Client: The target is the glyoxalase/bleomycin resistance protein/dioxygenase superfamily protein from Sphingobium sp. AEW013.

Target sequence: MSGGTLPLDGLYQLGFTTHDIDCAKQVLGERYGLTRWRDRSNGLKMTTAHAYAGESMIEIIQPGPEGHIIYLEHMPLGDGVIRLHHLGRRIADQAAWDGLQRGIETSGLDVPMGGVVMNGDLHYAYVDTRADLGIFSEYVWCRGAAKSLYDDVPQNLGQ

Starting binder: KRKRKIRIHFFDDDDDDDVTFQNIQHGGYVFNIKREKQDNGDKLYTLKIREVGSDDATTYELTQEKNQHKSEIMDEINEIAEEQ

Predicted complex (target, then binder):
């Protein structure tokens, strides 16, 4: 009987948490050359910023007063400005998504956040892989309109 | 030793989607929450709960009326989830 496994391919995003997104942008700009960002706010839940560094997309998340526990439990410590929170991985199609679900159930790991939004176009799941990998794993299957979700994120390479 | 509660929240609550899902796995259980906007402005929530590896799900249906505060429905959903 083959059980599903959790993928390690498809890496496209490094997601970070911060207590102060303006400070995070300053550090990432001054030390790492990331000066161009797409900014978003989701009311009381979080403020986010996205920037490409070549093929990798950097996501910064500042949780708000109603921020999700998965972020609040993995914040920068001490005088740290940013903390790696998750690796984002693309899932290519329905068959791969179904396989992921089997892998998640076989693993016994928690999925504290996940769902389907954008009228079925965006499927996502955060798997608590911290015991194995030190961070969460976020799997994303984009369809239709969701395939262009990050097309307007600025590229910093070659600026 | 502090107790931790499972918290089920719809991501992007202000979304214009007619149908959304939240899918949670916690403590050996799978929680699937479907939210459907109704023509009259109400929202229908269908919560399916099953053990990992089982096909047998228990289904709960809740209606958030147009003028009800969202927290009332979320509290009820979380109470059901915590009873597992």
């Amino acid at each position: 009987m083959s059980g599903g496994t959790l993928p390690l391919d498809g890496l496209y995003q490094l997601g970070f948490t911060t207590h102060d997104i303006d400070c995070a942008k300053q550090v990432l700009g001054e030390r790492y050359g990331l000066t161009r960002w797409r900014d978003r706010s989701n009311g009381l839940k979080m403020t986010t910023a996205h920037a490409y560094a070549g093929e990798s997309m950097i996501e910064i998340i500042q949780p708000g007063p109603e921020g999700h526990i998965i972020y609040l439990e993995h914040m920068p410590l001490g005088d740290g400005v940013i903390r790696l929170h998750h690796l984002g991985r693309r899932i290519a199609d329905q068959a791969a998504w179904d396989g992921l679900q089997r892998g998640i159930e076989t693993s016994g790991l928690d999925v504290p956040m996940g769902g389907v939004v954008m009228n079925g176009d965006l499927h996502y799941a955060y798997v608590d892989t911290r015991a194995d990998l030190g961070i969460f794993s976020e799997y994303v299957w984009c369809r239709g309109a969701a395939k262009s979700l990050y097309d307007d994120v600025p590229q910093n390479l070659g600026q | 030793k502090r107790k931790r509660k499972i918290r089920i929240h719809f991501f992007d609550d202000d979304d214009d989607d007619d149908v959304t899902f939240q899918n949670i796995q916690h403590g050996g259980y799978v929680f699937n929450i479907k939210r459907e906007k109704q023509d009259n402005g109400d929202k229908l929530y269908t919560l399916k709960i099953r053990e990992v590896g089982s096909d047998d799900a228990t289904t709960y249906e809740l209606t958030q009326e147009k003028n009800q505060h969202k927290s009332e429905i979320m509290d009820e959903i979380n109470e059901i989830a915590e009873e597992q």

Consultant: All the structures and outcomes here are computed predictions, judged at the binding interface, and none is measured.

Client: What does D18E+G27V+V52I do to the binder? D18, in its first strand, grazes target N119, the G27 backbone hydrogen-bonds to target D110, and V52 rests on target E105.

Consultant: Predicted binding is far weaker. E18 pairs with the target's V116 backbone and I52 keeps the E105 contact, but V27 lets go. The binder moves, losing the hydrogen bonds from D17 to target M118 and N23 to target G114. Its strand probably slips out of register, so the starting design remains the incumbent.

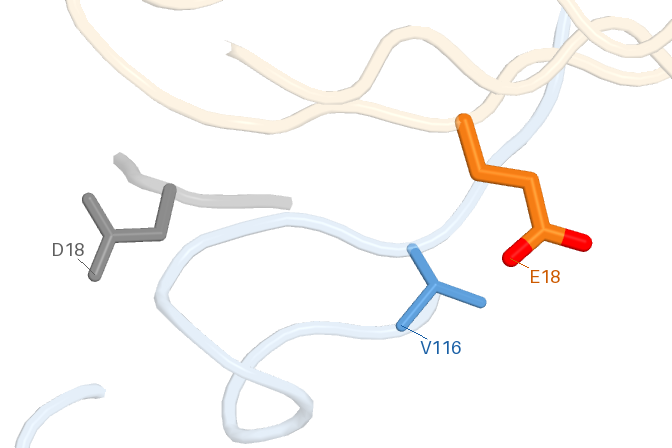
D18E near target V116, with the old binder laid onto the new pose, the old side chain gray, the new one orange and the target blue. Each close-up shows one of several predicted models, with close polar atoms joined by dashes; the text counts only contacts that most of the models share.

Client: And F21T+Q22A? In that strand, F21 lies against target V116 and pairs with its backbone, while Q22 brushes target G114 and G115.

Consultant: The design ranks about the same and is not kept. T21 and A22 preserve those contacts, though G27 loses its hydrogen bond. Backbone pairing needs no particular side chain, which may explain the tolerance.

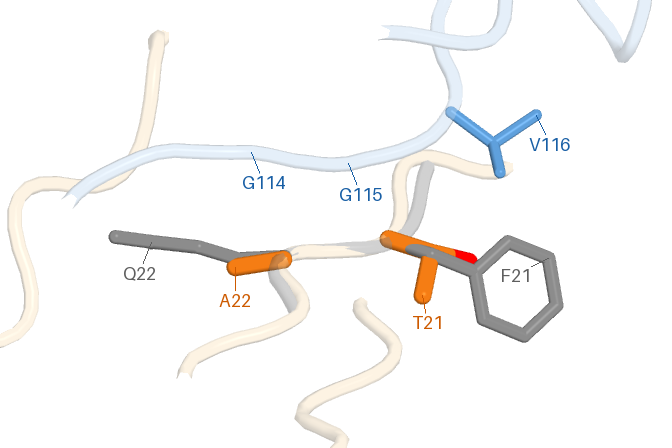
F21T+Q22A beside target G114, G115 and V116.

Client: What about I24V+Q25R, further along? I24 touches target M113. Q25 hydrogen-bonds to the backbones of target I104 and L109, and pairs with and leans on V111.

Consultant: The modelled interface is essentially unchanged, so the incumbent stays. V24 touches target P112 instead. R25 keeps the V111 pairing and forms a salt bridge with target E105, but Q25's side-chain hydrogen bonds go, as does V52's contact. The gains and losses plausibly cancel.

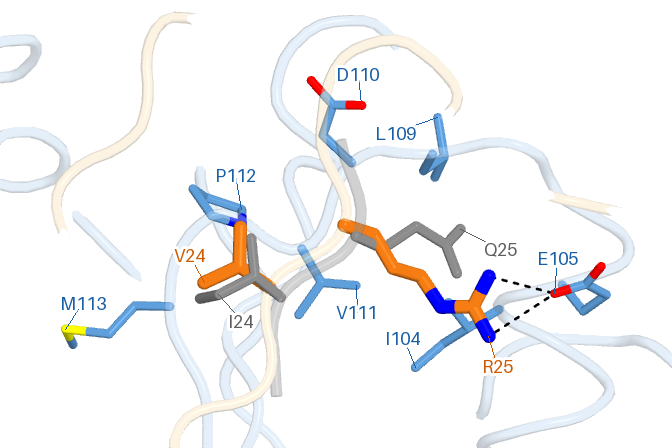
I24V+Q25R with target I104, E105 and L109 through M113.

Client: How does F11W+F21M fare? F11 is a loop residue with no lasting target contact, and F21 sits on target V116.

Consultant: There is no real change in rank, and neither edit carries forward. W11 reaches target K45, H68 and M113, while M21 does what phenylalanine did. Covering more surface is apparently not enough.

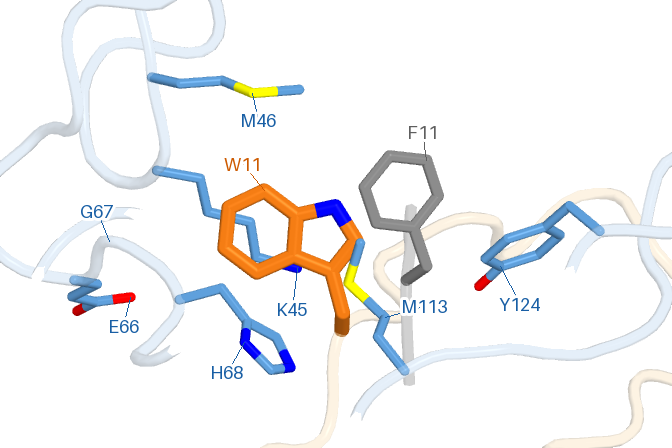
F11W amid target K45, H68, M113 and Y124.

Client: Take D12E+D17K, both in a loop. D12 skims target K45, and D17 nestles against target M118 and N119, hydrogen-bonding to their backbones.

Consultant: The modelled interface deteriorates sharply. E12 only grazes target V117, K17 detaches, and the binder shifts, losing hydrogen bonds at N23 and G27. Aspartate can accept hydrogen bonds from backbone NH groups and lysine's side chain cannot, so D17K is the likelier cause, though it is not isolated.

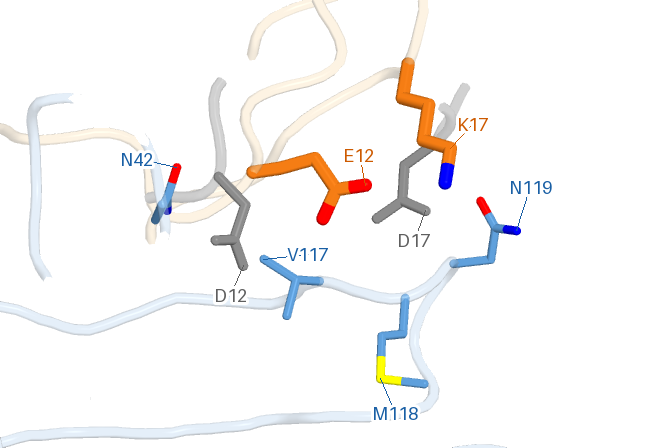
D12E+D17K near target V117, M118 and N119.

Client: What happens with R7L+D15E? Both are loop positions. R7 has no stable contact, and D15 lightly touches target V117.

Consultant: This design ranks lower. Neither new residue holds the target, yet the strand slides: binder T20 replaces F21 as the partner of target V116, Q22 pairs with target G114, and D17 loses its M118 bond. The altered register probably costs it, though the contacts don't show why it slides.

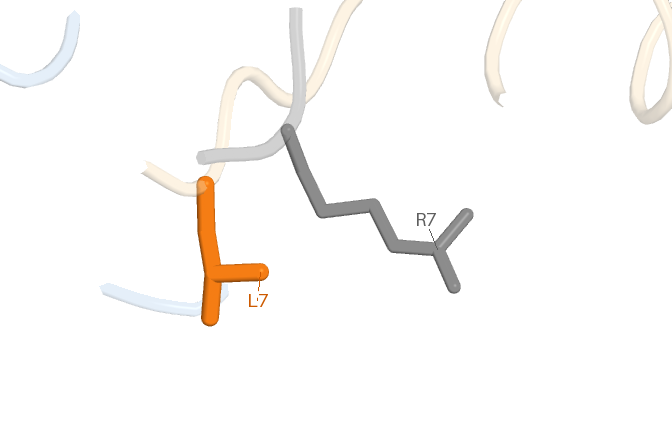
R7L, with no target residue near enough to be drawn.

Client: And N23Y+V30L? N23 pairs with the backbone of target G114, and V30, in the second strand, just reaches target E105.

Consultant: The modelled interaction gets weaker. Y23 keeps the pairing and spreads over target V111, G114, G115 and A125, while L30 remains marginal. However, I24 leaves target M113 and G27 loses its bond to D110. The bulky ring may unsettle the neighbouring strand.

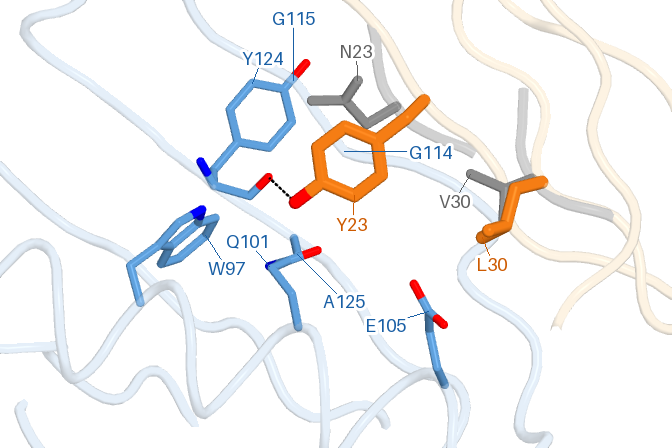
N23Y+V30L with target E105, G114, G115 and A125.

Client: What of R4G+V30F? R4, near the binder's N-terminus, holds nothing consistently, and V30 grazes target E105.

Consultant: Predicted binding stays about level, and the incumbent stands. G4 makes no lasting contact and F30 hardly meets E105, so both seem peripheral here. Losing the contacts from I24 to target M113 and Q25 to target I104 costs little.

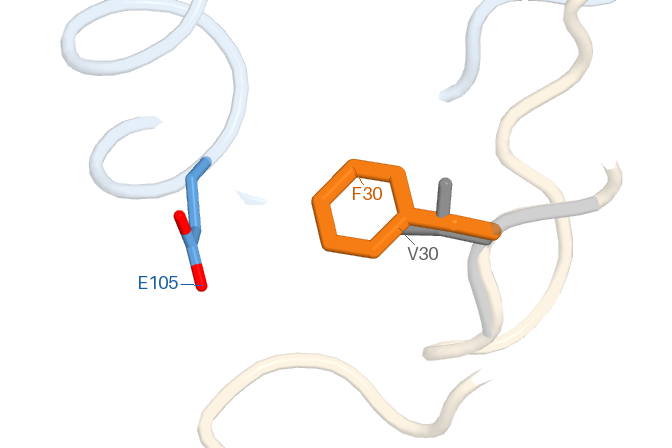
V30F beside target E105.

Client: How about R7V+F10W? Neither loop residue has a persistent contact with the target.

Consultant: The design ranks much lower. V7 brushes target H68 and P112, and W10 brushes K45, while binder D17, N23 and G27 each lose a hydrogen bond. Such faint new contacts don't explain that widespread loss.

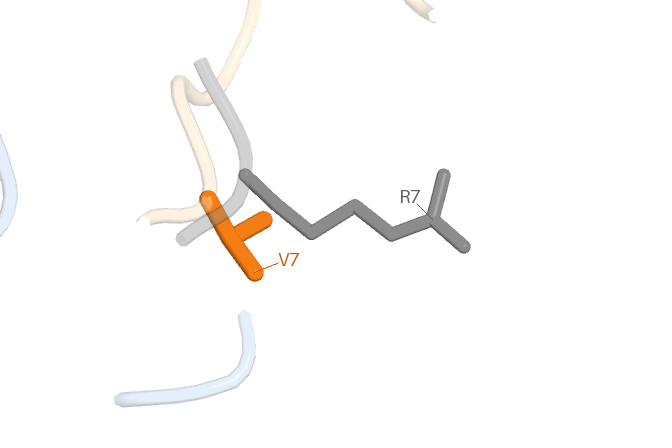
R7V, with no target residue close enough to appear.

Client: What comes of F11Y+V19N+Q22N? F11 and the strand residue V19 have no firm contacts, and Q22 skims target G114 and G115.

Consultant: Predicted binding is weaker. Y11 settles against target Y124, N19 stays unengaged and N22 makes only glancing contacts. D17 again loses its bond to target M118, which may outweigh the aromatic contact, but no single edit can be blamed.

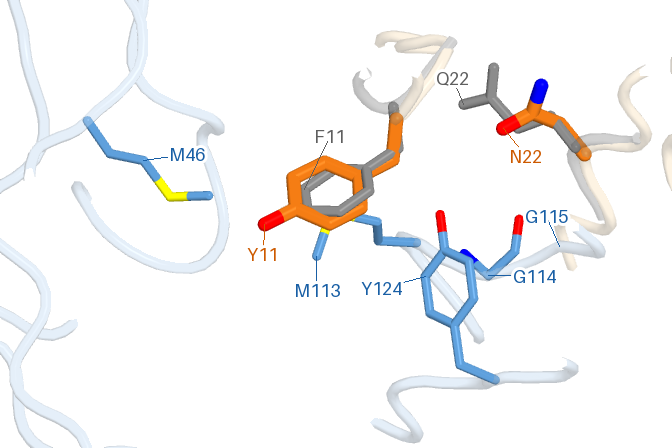
F11Y+Q22N near target G114, G115 and Y124.

Client: And R4A+Q25K+G53R? R4 is unengaged, Q25 bonds to the backbones of target I104, L109 and V111, and G53, in a loop, grazes target E105.

Consultant: The ranking hardly moves, so these are dropped. K25 keeps the I104 and V111 bonds, while A4 and R53 hold nothing. Binder R50 and V52 both release E105, but V19 gains a hydrogen bond to target N119, perhaps compensating.

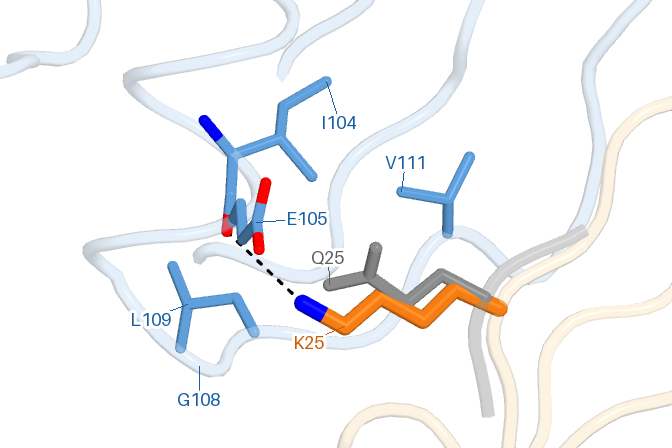
Q25K with target I104, E105, L109 and V111.

Client: What about F11L+Q22A+Q25R? F11 has no regular partner, Q22 brushes target G114 and G115, and Q25 bonds to target I104, L109 and V111.

Consultant: The modelled interface improves, making this the incumbent. L11 lies against target V117 and Y124, A22 stays marginal, and R25 forms a salt bridge with E105. Binder H9 and R7 gain hydrogen bonds to target K45 and G67, while H26 and V52 lose contacts. Q22A and Q25R each appeared in neutral designs, so leucine's fit to that hydrophobic patch is a plausible explanation, though the combination may matter.

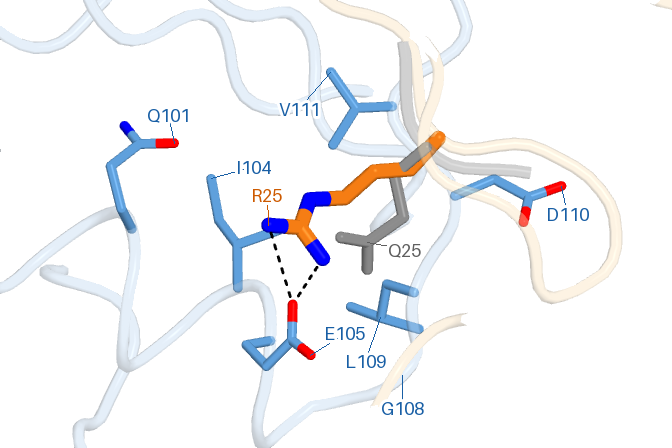
Q25R with target I104, E105, D110 and V111.

Client: From there, what does R4I+I24T do? R4 now forms a salt bridge with target E73, though it is also near the positive R130. I24 covers target P112 and M113.

Consultant: It ranks below the incumbent. I4 loses hold, T24 retains only P112, and binder R7, G27 and G53 lose hydrogen bonds. Position 4 tolerated edits while unengaged, but now there is a salt bridge to lose. Polar threonine may also suit the nonpolar patch less well.

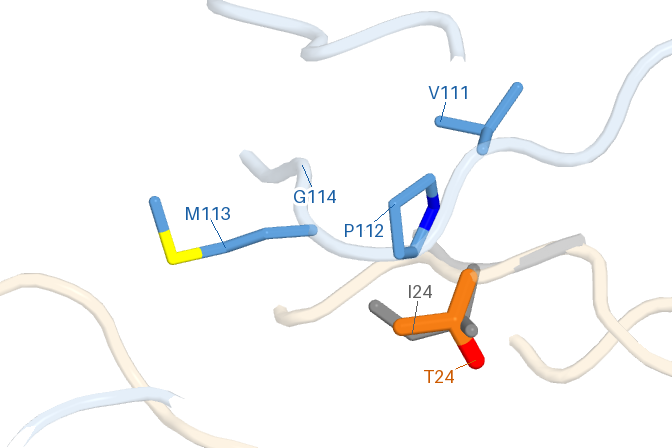
I24T beside target P112 and M113.

Client: And F21W+R25V? F21 pairs with and rests on target V116. R25 pairs with target V111, touches I104 and D110, and has its salt bridge to E105.

Consultant: Predicted binding is stronger, and both edits pass into the new incumbent. W21 keeps the V116 contacts. V25 gives up I104 and E105 but holds D110 and V111. Binder T20 gains a hydrogen bond to V116, and V52 returns to E105. Valine favors strands and tryptophan offers a broad nonpolar face, so either could help seat the strand.

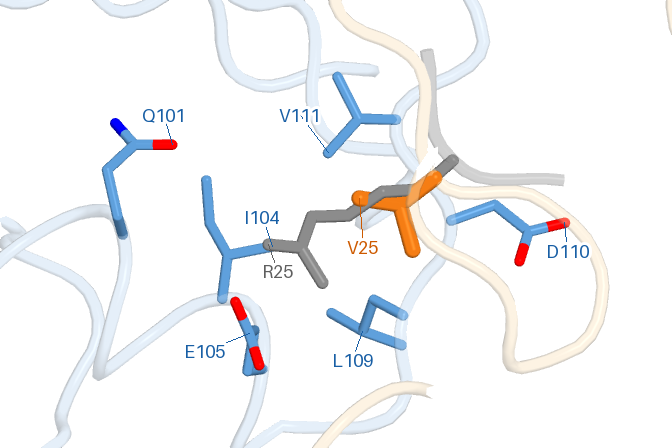
R25V with target I104, E105, D110 and V111.

Client: How does W21T+I24V compare? W21 sits on target V116, and I24 on target P112 and M113.

Consultant: The modelled interaction weakens. T21 keeps the backbone pairing but loses the packing, V24 merely grazes target V111 and P112, and R4 loses a salt bridge to target D128. Both smaller residues were tolerated separately in earlier designs, so the cost may come from shrinking both together or from giving up tryptophan.

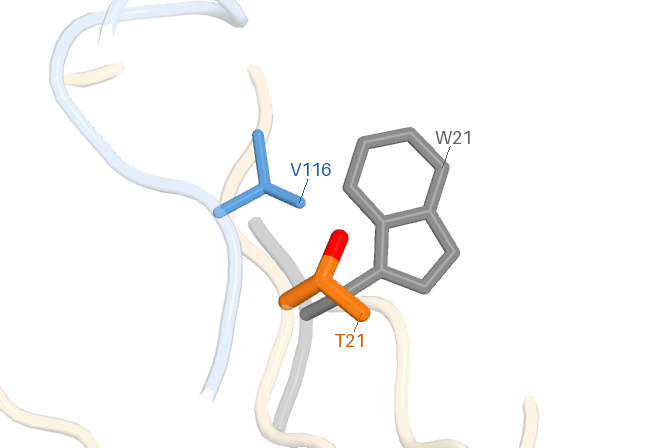
W21T beside target V116.

Client: What about R7T+D18T? In the incumbent, R7 skims target I69 and P112, and D18 skims target N119.

Consultant: The two designs rank about equally, so the incumbent stays. T7 remains peripheral, and T18 gains a backbone hydrogen bond to N119. Binder D13 stops packing against target K45, which may offset that.

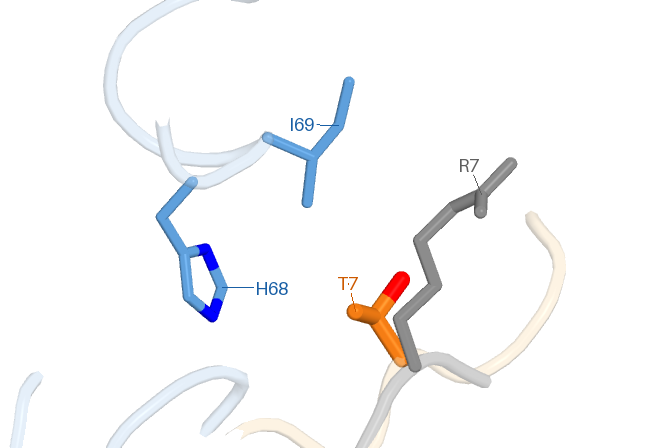
R7T near target H68 and I69.

Client: And R7T+L11M? R7 has those light contacts, while L11 lies against target V117 and Y124.

Consultant: Predicted binding is much the same, and nothing is adopted. T7 meets target H68, and M11 keeps Y124 while trading V117 for M113. D13 loses its salt bridge with target K45. Another flexible, nonpolar side chain seems able to stand in for leucine.

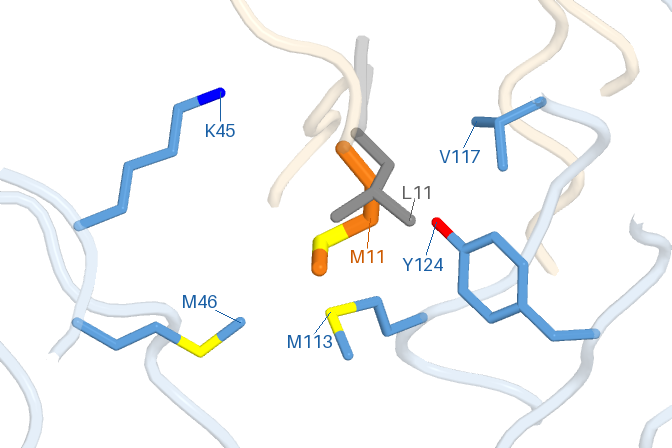
L11M amid target K45, M113, V117 and Y124.

Client: What does D18T+W21T+V25R do? D18 grazes target N119, W21 rests on target V116, and V25 touches target D110 and V111.

Consultant: The modelled interface deteriorates. T18 bonds to N119, T21 hydrogen-bonds to V116 without packing against it, and R25 restores the E105 salt bridge. T20's hydrogen bond and V52's contact disappear. Since D18T appeared in a neutral design, losing the W21 and V25 combination is the likelier cause.

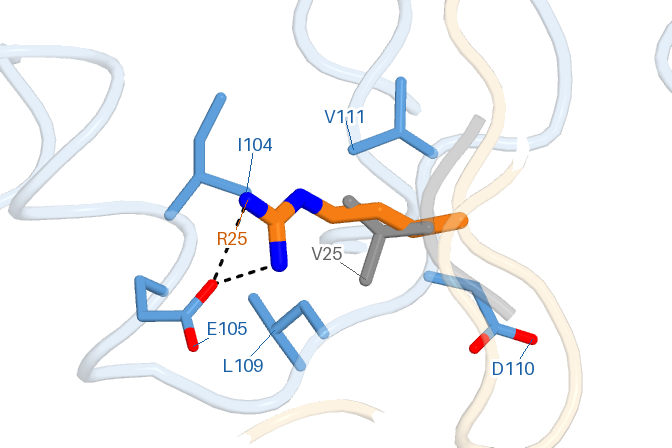
V25R with target I104, E105, D110 and V111.

Client: Which design ranks highest overall?

Consultant: The one carrying F11L+F21W+Q22A+Q25V relative to the start. It ranks above the starting binder, and its interface is predicted with confidence.

Final binder: KRKRKIRIHFLDDDDDDDVTWANIVHGGYVFNIKREKQDNGDKLYTLKIREVGSDDATTYELTQEKNQHKSEIMDEINEIAEEQ

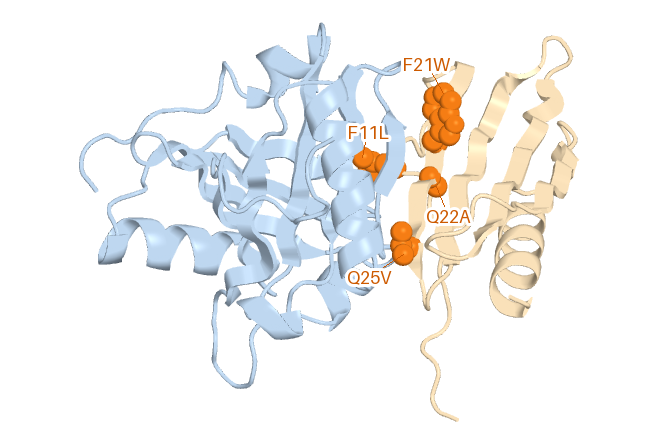
The whole final complex, with the target pale blue, the binder pale orange and side chains that differ from the start as orange spheres.

Client: What does this target want from a binder?

Consultant: The predictions favor a strand held in register, with binder positions 21, 23 and 25 pairing with the backbones of target V116, G114 and V111. Aspartate at binder position 17 appears to anchor one end at target M118 and N119. Every design that loses its M118 bond ranks lower, and the steepest falls also lose the G114 pairing.

Around that strand, they favor nonpolar side chains on the binder: leucine or methionine at 11 against target Y124, isoleucine at 24 over target P112 and M113, and tryptophan at 21 together with valine at 25. At the edges, binder R4 forms salt bridges with target E73 and D128, D13 with K45, and R50 with E105, though the last two can be lost in designs that rank no lower.

Edits mostly come in groups, so the cautions are inferences. The predictions argue against lysine at binder position 17, a bulky ring at 23, replacing the glycine at 27 with valine, and shrinking 21 and 24 together. They give little reason to chase extra contacts, such as a salt bridge from position 25, and favor preserving the strand pairing and its anchor first.